Designing a nanobody against a SMI1/KNR4 family protein

The target is a SMI1/KNR4 family protein from Gammaproteobacteria, and the binder is a nanobody. Residues are numbered sequentially along each chain as shown.

Target sequence: MKNIIQLWEDNLLPIKDAIYFSNGRSFLCKIMDYPTLHIERNGEFDFSAFYEKNKDEVTDIDKFREIKLANNCYCCVGEGSYGSEGFVAYLDENKNLVWVLYSEESNPFINVSEYIPDIIIVESSSNIRLKININNPMDLELVV
Starting nanobody, the first reference: EVQLVESGGGLVQAGGSLRLSCVASGITINEDAMAWYRQPPGNERDWVATILDDTLYYADSVKGRFTVSRDNAKNTLYLQMNSLEPEDTATYYCWDPFTFIWGQGTLVTVSS

The two are predicted to dock like this:
């Protein structure tokens, strides 16, 4: 049984819109374009059960940018194998995964910065901008 | 086009002071957070200080010795560095988080 950390180490992510935590918890989180750009949050799901039934639902990832944060941890952004996918990952001081946001349709995330300590801004190639508290990523916000 | 130009670096003795400047063009610095980073020789770029409105943030390693400020009339970000140590030797960069633009950097060398 693979977990999100093993997938991440293999440069893979599950093709399911969510935030995946290294402790094994996963929370549905989808960037929606209709009727207007907004974020839907639909609670926790069982990643292990999902993966066991959907083992071929994985994407290879490519990292576009990585930055060192004020707390000496890291954030990186990138894309999946298909042109519409994007991800944002928070990594500890040793670059081990802490959490990762995957979006099937955000387009690649191509830019990342730290706005103030613990708050990052990320931008997709389609100009979707997110403001994310790295300690509480479930509260992410779209930025106009 | 957005440009950030750092200046004020140089060679200074330990215990000395320098003031770095970052002149911005193509953006107005008073509307966003602005930051200083530094890259020691052979190392990663490290966060130093951030200013957002009147709120100032500092890395623990520089707290009490460095002061970030800005002059909105001159569209210029400053870093006042006091009590410099050899470990402060680095190329210093200013940074605008919303345009994702780095400056070219200014080298600070602190001799022991």
């Amino acid at each position: 049984m693979k977990n999100i950390i093993q997938l991440w180490e293999d440069n893979l992510l599950p093709i399911k819109d969510a935030i995946y935590f290294s402790n094994g918890r996963s929370f549905l989180c989808k960037i929606m374009d209709y009727p207007t750009l907004h974020i839907e949050r639909n609670g926790e799901f069982d990643f292990s059960a999902f993966y066991e039934k959907n083992k071929d639902e994985v994407t290879d990832i490519d990292k576009f940018r990585e930055i060192k944060l004020a707390n000496n941890c890291y954030c990186c952004v990138g894309e999946g194998s298909y042109g519409s996918e994007g991800f944002v990952a928070y990594l500890d001081e040793n670059k081990n995964l802490v959490w990762v946001l995957y979006s099937e349709e955000s387009n690649p995330f191509i830019n990342v910065s730290e706005y103030i300590p613990d708050i990052i801004i990320v931008e997709s190639s389609s100009n979707i901008r997110l403001k994310i508290n790295i300690n509480n990523p479930m509260d992410l916000e779209l930025v106009v | 086009e957005v440009q950030l130009v750092e200046s004020g670096g140089g060679l200074v003795q330990a215990g000395g002071s320098l003031r770095l400047s970052c002149v911005a063009s193509g953006i107005t610095i008073n509307e966003d957070a602005m930051a200083w980073y530094r890259q020691p020789p052979g190392n990663e770029r490290d966060w130093v200080a951030t200013i957002l409105d009147d709120t100032l943030y500092y890395a623990d390693s520089v707290k009490g010795r460095f002061t970030v400020s800005r002059d909105n009339a001159k569209n210029t970000l400053y870093l006042q560095m006091n009590s410099l140590e050899p470990e402060d030797t680095a190329t210093y960069y200013c940074w605008d988080p919303f345009t994702f633009i780095w400056g070219q950097g200014t080298l600070v060398t602190v001799s022991s």

Every structure and every verdict on binding here is computed from modelled interfaces, not measured, so whether any of these designs really binds is unknown.

Q: The first trial makes the change F100H in CDR3 of the binder. F100 lies against the target's N111, V112, S113 and E123, a stretch of strand surface. Is the F100H variant predicted to be worse at binding the target than the reference?

A: Yes, it is predicted to be far worse, and the reference stays as it is. The model doesn't settle on a reliable placement for this variant, so there are no new contacts to read. A likely reason is that histidine is smaller and more polar than phenylalanine, and so a poorer filler for a spot that a large hydrophobic ring occupies.

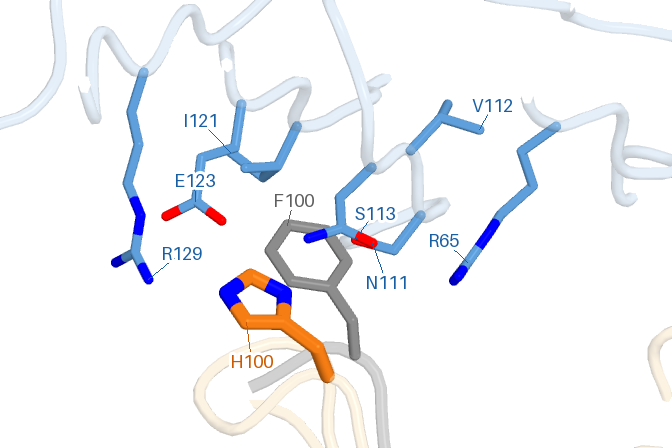
F100H in close-up, laid onto the earlier design's pose, with the old side chain in gray, the new one in orange and target residues including N111, V112, S113 and E123 in blue. Here and below, any dashes link polar atoms that lie close in one sampled model; only those that persist from model to model count as bonds in the text.

Q: The next trial makes the change T99G, also in CDR3. T99 has no steady contact with the target. Briefly: T99G and predicted binding?

A: Improves it, and T99G is carried forward into the reference. G99 itself makes only a marginal contact with the target's R129. Elsewhere, the binder's D32 now rests against the target's Y115, while E44 loses its hydrogen bond to Y74 and its packing there. Glycine is the most flexible residue, so the loop may simply settle better, but the contacts alone don't explain the gain.

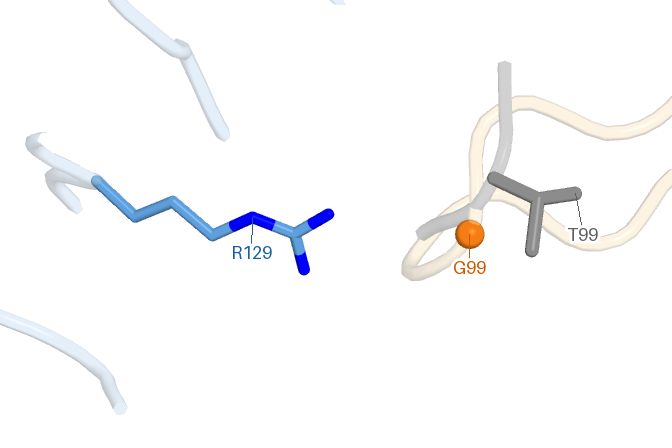
T99G in close-up, with the target's R129.

Q: The change is now F98A, next door in CDR3. F98 is a large side chain packed against the target's Y115, I121, R129 and V143, and its backbone hydrogen-bonds to R129. Does the F98A variant bind the target less well than the reference, by prediction?

A: No, it is predicted to bind better, and F98A joins the reference. A98 keeps the backbone hydrogen bond to R129 and still touches Y115, but gives up the packing on I121, R129 and V143. The loss of so much contact makes this a surprising gain. One inference is that the backbone bond matters more here than a bulky ring does.

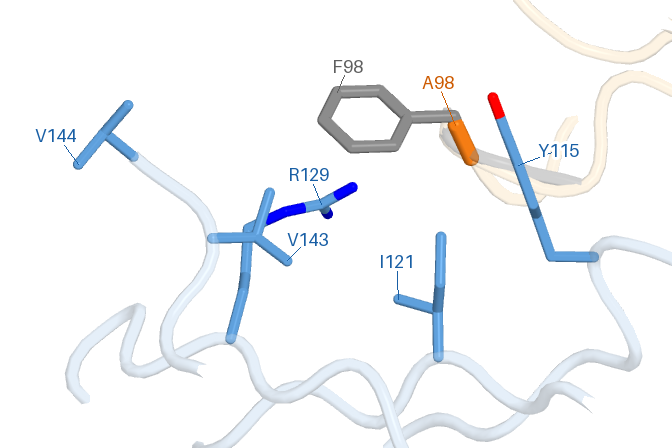
F98A in close-up, with the target's Y115, I121, R129, V143 and V144.

Q: P97M comes next, again in CDR3. P97 packs on the target's Y115, and its backbone hydrogen-bonds to S113. Is the P97M variant predicted to be worse at binding than the reference?

A: Yes, far worse, and the reference is unchanged. The model gives no trustworthy pose, so the fate of those two contacts can't be read. Proline is rigid and methionine is flexible, so the loop probably loses a shape that it needs.

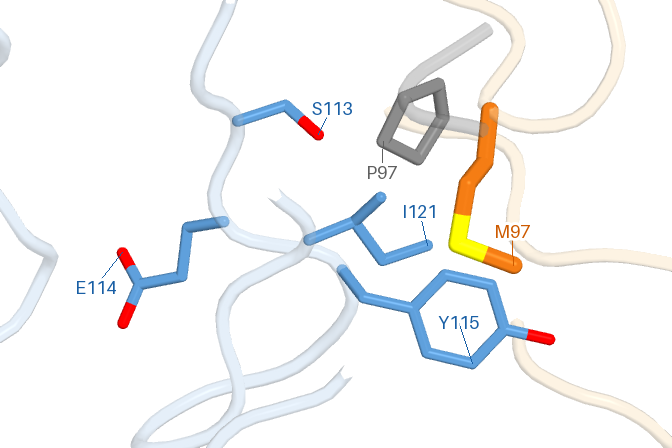
P97M in close-up, laid onto the earlier design's pose, with the target's S113, E114, Y115 and I121.

Q: The trial moves to CDR1 with A33G. A33 is a small residue whose side chain packs on the target's Y115. Briefly: A33G and predicted binding?

A: Impairs it, and by a large margin, so A33 stays. Once more the variant has no dependable pose to inspect. Glycine has no side chain to set against the tyrosine and makes the backbone more flexible; either could contribute.

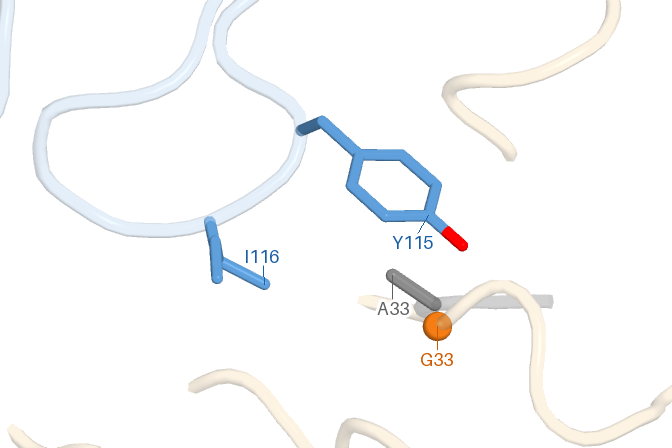
A33G in close-up, laid onto the earlier design's pose, with the target's Y115 and I116.

Q: Another CDR1 change follows, D32M. In the reference, D32 hydrogen-bonds to the target's Y115 and packs on it. Does the D32M variant bind less well than the reference, as predicted?

A: No, just as well, to within what the prediction can separate, and the reference keeps D32. M32 has only a glancing contact with Y115 and no hydrogen bond to it. At the same time, the backbone of the neighbouring A33 gains a hydrogen bond to Y115, which may make up for the loss.

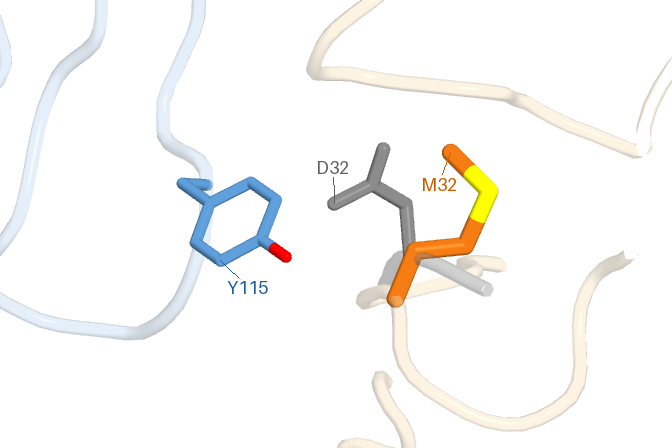
D32M in close-up, with the target's Y115.

Q: In CDR2, the trial is Y57L. Y57 lays its aromatic side chain against the target's I116 and P117. Is the Y57L variant predicted to be worse at binding than the reference?

A: Yes, it is predicted to be worse, and Y57 stays. L57 still packs on P117 but no longer on I116. Two polar contacts appear elsewhere, a hydrogen bond from E44 to Y74 and a salt bridge from D46 to K68, yet they don't rescue the variant. Leucine is smaller than tyrosine, and probably covers too little of this hydrophobic patch.

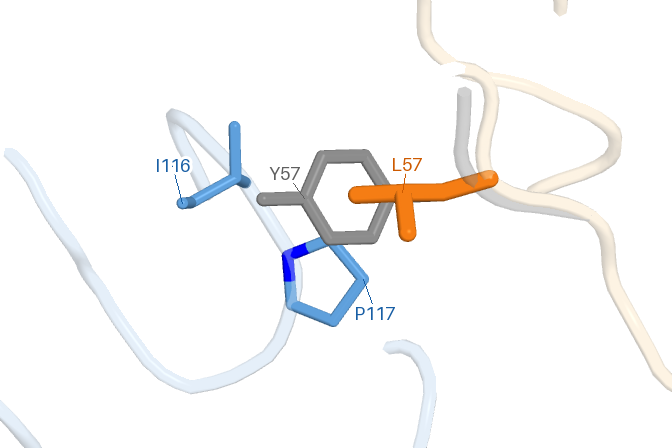
Y57L in close-up, with the target's I116 and P117.

Q: Back in CDR3, the change is W95Q. W95 packs its large ring on the target's S113, a small polar residue. Briefly: W95Q and predicted binding?

A: Improves it, and W95Q is carried forward. Q95 replaces the packing with a hydrogen bond to S113. The binder's E44 also gains contacts, packing on K68 and Y74 and hydrogen-bonding to Y74. A polar side chain is a more natural partner for serine than a broad hydrophobic ring, which is a plausible reason, though the contacts regained by E44 may also contribute.

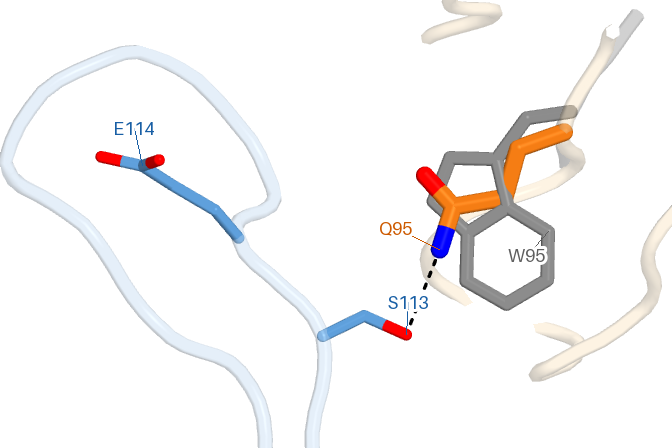
W95Q in close-up, with the target's S113 and E114.

Q: Position 57 is tried again, now as Y57M. The reference still has Y57 against the target's I116 and P117. Does the Y57M variant bind less well than the reference, by prediction?

A: No, about equally well, so the reference stays. M57 keeps contact with both I116 and P117, although the nearby T50 loses its packing on I116. Methionine is long and hydrophobic, and it seems able to cover the patch without an aromatic ring.

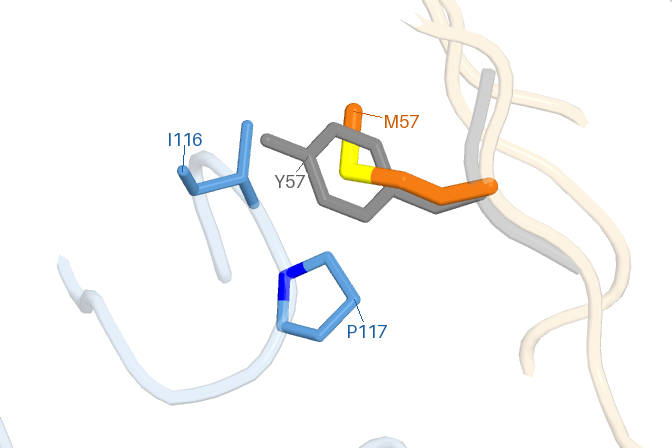
Y57M in close-up, with the target's I116 and P117.

Q: The next trial puts a large ring at position 98 with A98Y. A98 packs on the target's Y115, and its backbone hydrogen-bonds to R129. Is the A98Y variant predicted to be worse at binding than the reference?

A: No, it is predicted to be equivalent, and A98 remains. Y98 keeps the backbone bond to R129, packs on I121 and R129, and its side chain hydrogen-bonds to the backbone of V144. In exchange, the contact with Y115 goes, and so does the hydrogen bond from Q95 to S113. The gains and losses seem to cancel.

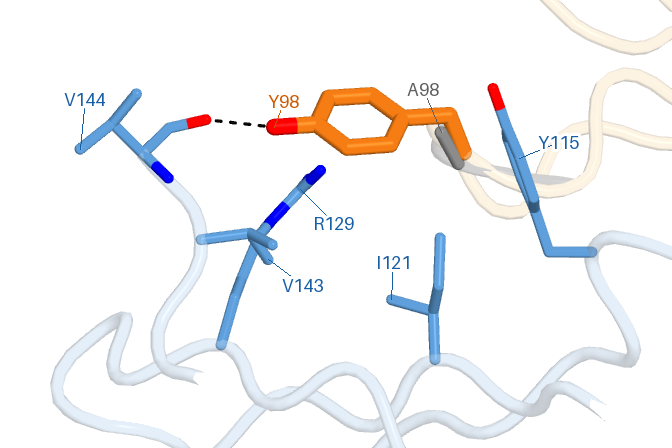
A98Y in close-up, with the target's Y115, I121, R129, V143 and V144.

Q: F100 returns, this time as F100L. In the current reference, F100 packs on the target's N111, V112, S113, I121, V122 and E123. Briefly: F100L and predicted binding?

A: Impairs it, so F100 stays. L100 holds on to N111, V112, S113 and E123 but loses I121 and V122, and Q95 loses its hydrogen bond to S113. Leucine is hydrophobic too, so greasiness alone doesn't seem to be enough; the larger aromatic ring probably fills the site better.

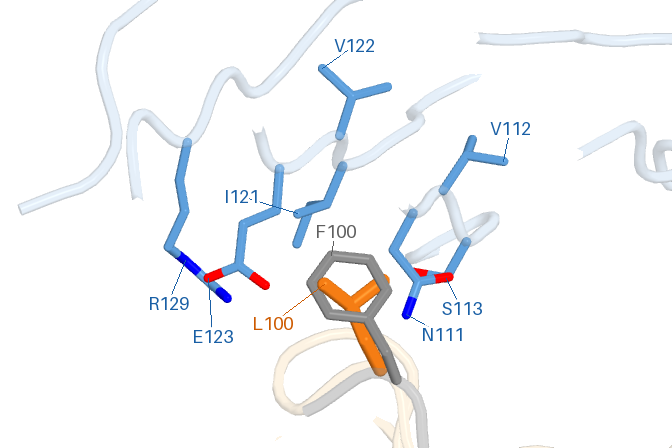
F100L in close-up, with the target's N111, V112, S113, I121, V122, E123 and R129.

Q: D32 is changed again, to asparagine: D32N. It keeps much the same shape but drops the negative charge of a residue that hydrogen-bonds to the target's Y115 and packs on it. Does the D32N variant bind less well than the reference, as predicted?

A: No, just as well, and D32 is kept. N32 makes both of the old contacts with Y115, and the backbone of A33 adds a hydrogen bond to the same tyrosine. The hydrogen bond from Q95 to S113 is lost. Since Y115 is uncharged, the charge on D32 probably counts for little.

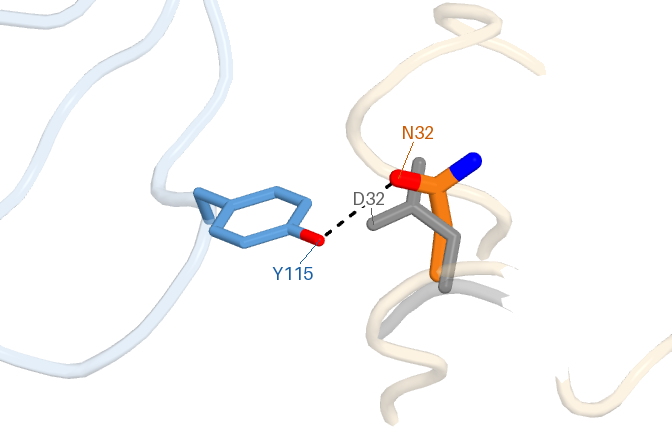
D32N in close-up, with the target's Y115.

Q: A98V is next, a modest increase in size at the CDR3 position that touches the target's Y115 and hydrogen-bonds to R129 through its backbone. Is the A98V variant predicted to be worse at binding than the reference?

A: No, it is predicted to be equivalent, and A98 stays. V98 repeats both contacts. Elsewhere, T50 no longer packs on I116 and Q95 no longer hydrogen-bonds to S113. The extra bulk seems to be tolerated without earning anything.

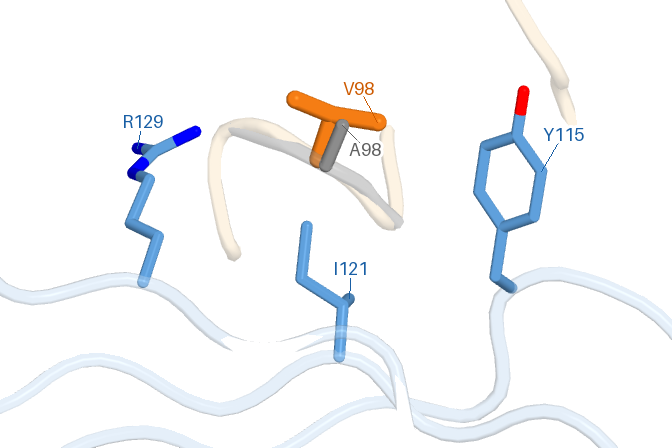
A98V in close-up, with the target's Y115, I121 and R129.

Q: D32S shortens the CDR1 side chain that packs on the target's Y115 and hydrogen-bonds to it. Briefly: D32S and predicted binding?

A: No real effect, so the reference stands. S32 still packs on Y115 but without the hydrogen bond. The backbone of A33 gains one to Y115, while Q95 loses its own to S113. As with the other changes at this position, the exact side chain seems to matter little.

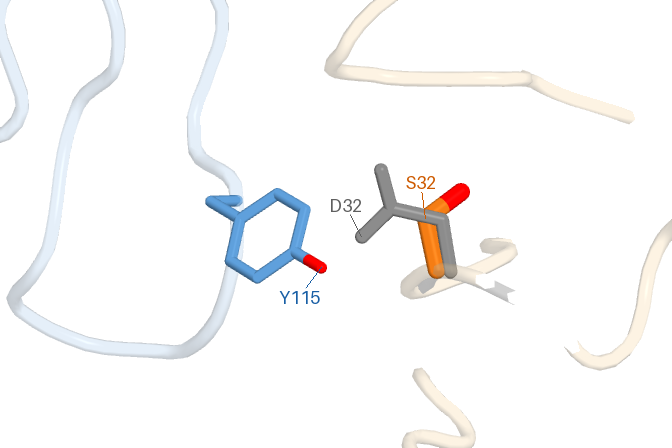
D32S in close-up, with the target's Y115.

Q: The last trial is A33S, which adds a small polar group to the CDR1 residue that packs on the target's Y115. Does the A33S variant bind less well than the reference, by prediction?

A: No, about as well, and A33 is kept. S33 still packs on Y115, and its side chain adds a hydrogen bond to that residue's backbone. The additional bond brings no predicted gain. Serine is still small, which may be why it is accepted here.

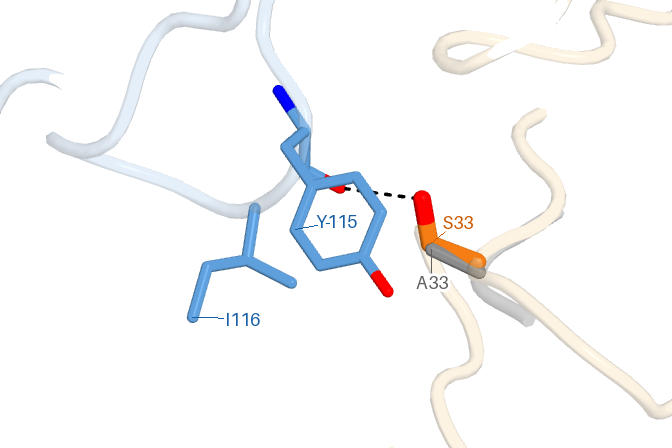
A33S in close-up, with the target's Y115 and I116.

The best design overall is therefore the start with three changes, T99G, F98A and W95Q, and it is predicted to bind far better than the start.

Final nanobody: EVQLVESGGGLVQAGGSLRLSCVASGITINEDAMAWYRQPPGNERDWVATILDDTLYYADSVKGRFTVSRDNAKNTLYLQMNSLEPEDTATYYCQDPAGFIWGQGTLVTVSS

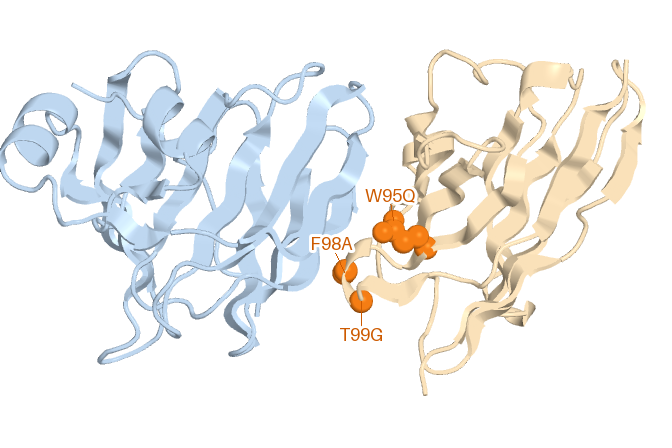
The whole final complex, with the target in pale blue, the binder in pale orange and the side chains that differ from the start as orange spheres.

What does this target want from a binder, as far as the predictions go? Above all, they favor a large aromatic side chain at position 100, set against N111, V112, S113 and the neighbouring I121, V122 and E123. Both histidine and leucine fall short there. Position 97 favors proline over methionine, the only alternative tried, next to S113 and Y115.

Position 33 favors a small side chain against Y115: alanine and serine are level, while glycine is far worse. Position 57 needs enough hydrophobic reach to cover both I116 and P117, which tyrosine and methionine have and leucine lacks.

At position 95, facing S113, polar glutamine is favored over tryptophan. Its hydrogen bond can't be the whole story, because several variants lose it and still rank level. At position 98, alanine, valine and tyrosine come out alike. Phenylalanine ranks below alanine, but that comparison was made while W95 was still present, so it is no rule against aromatics. Position 32 is forgiving, and glycine at 99 helps for reasons that the contacts leave open.

The acidic E44 and D46 form salt bridges with the target's K68. They were never varied, but opposite charges make them sensible to keep. The changes to avoid are those that shrink or polarize the side chain at 100, loosen the loop at 97, or strip the side chain from 33.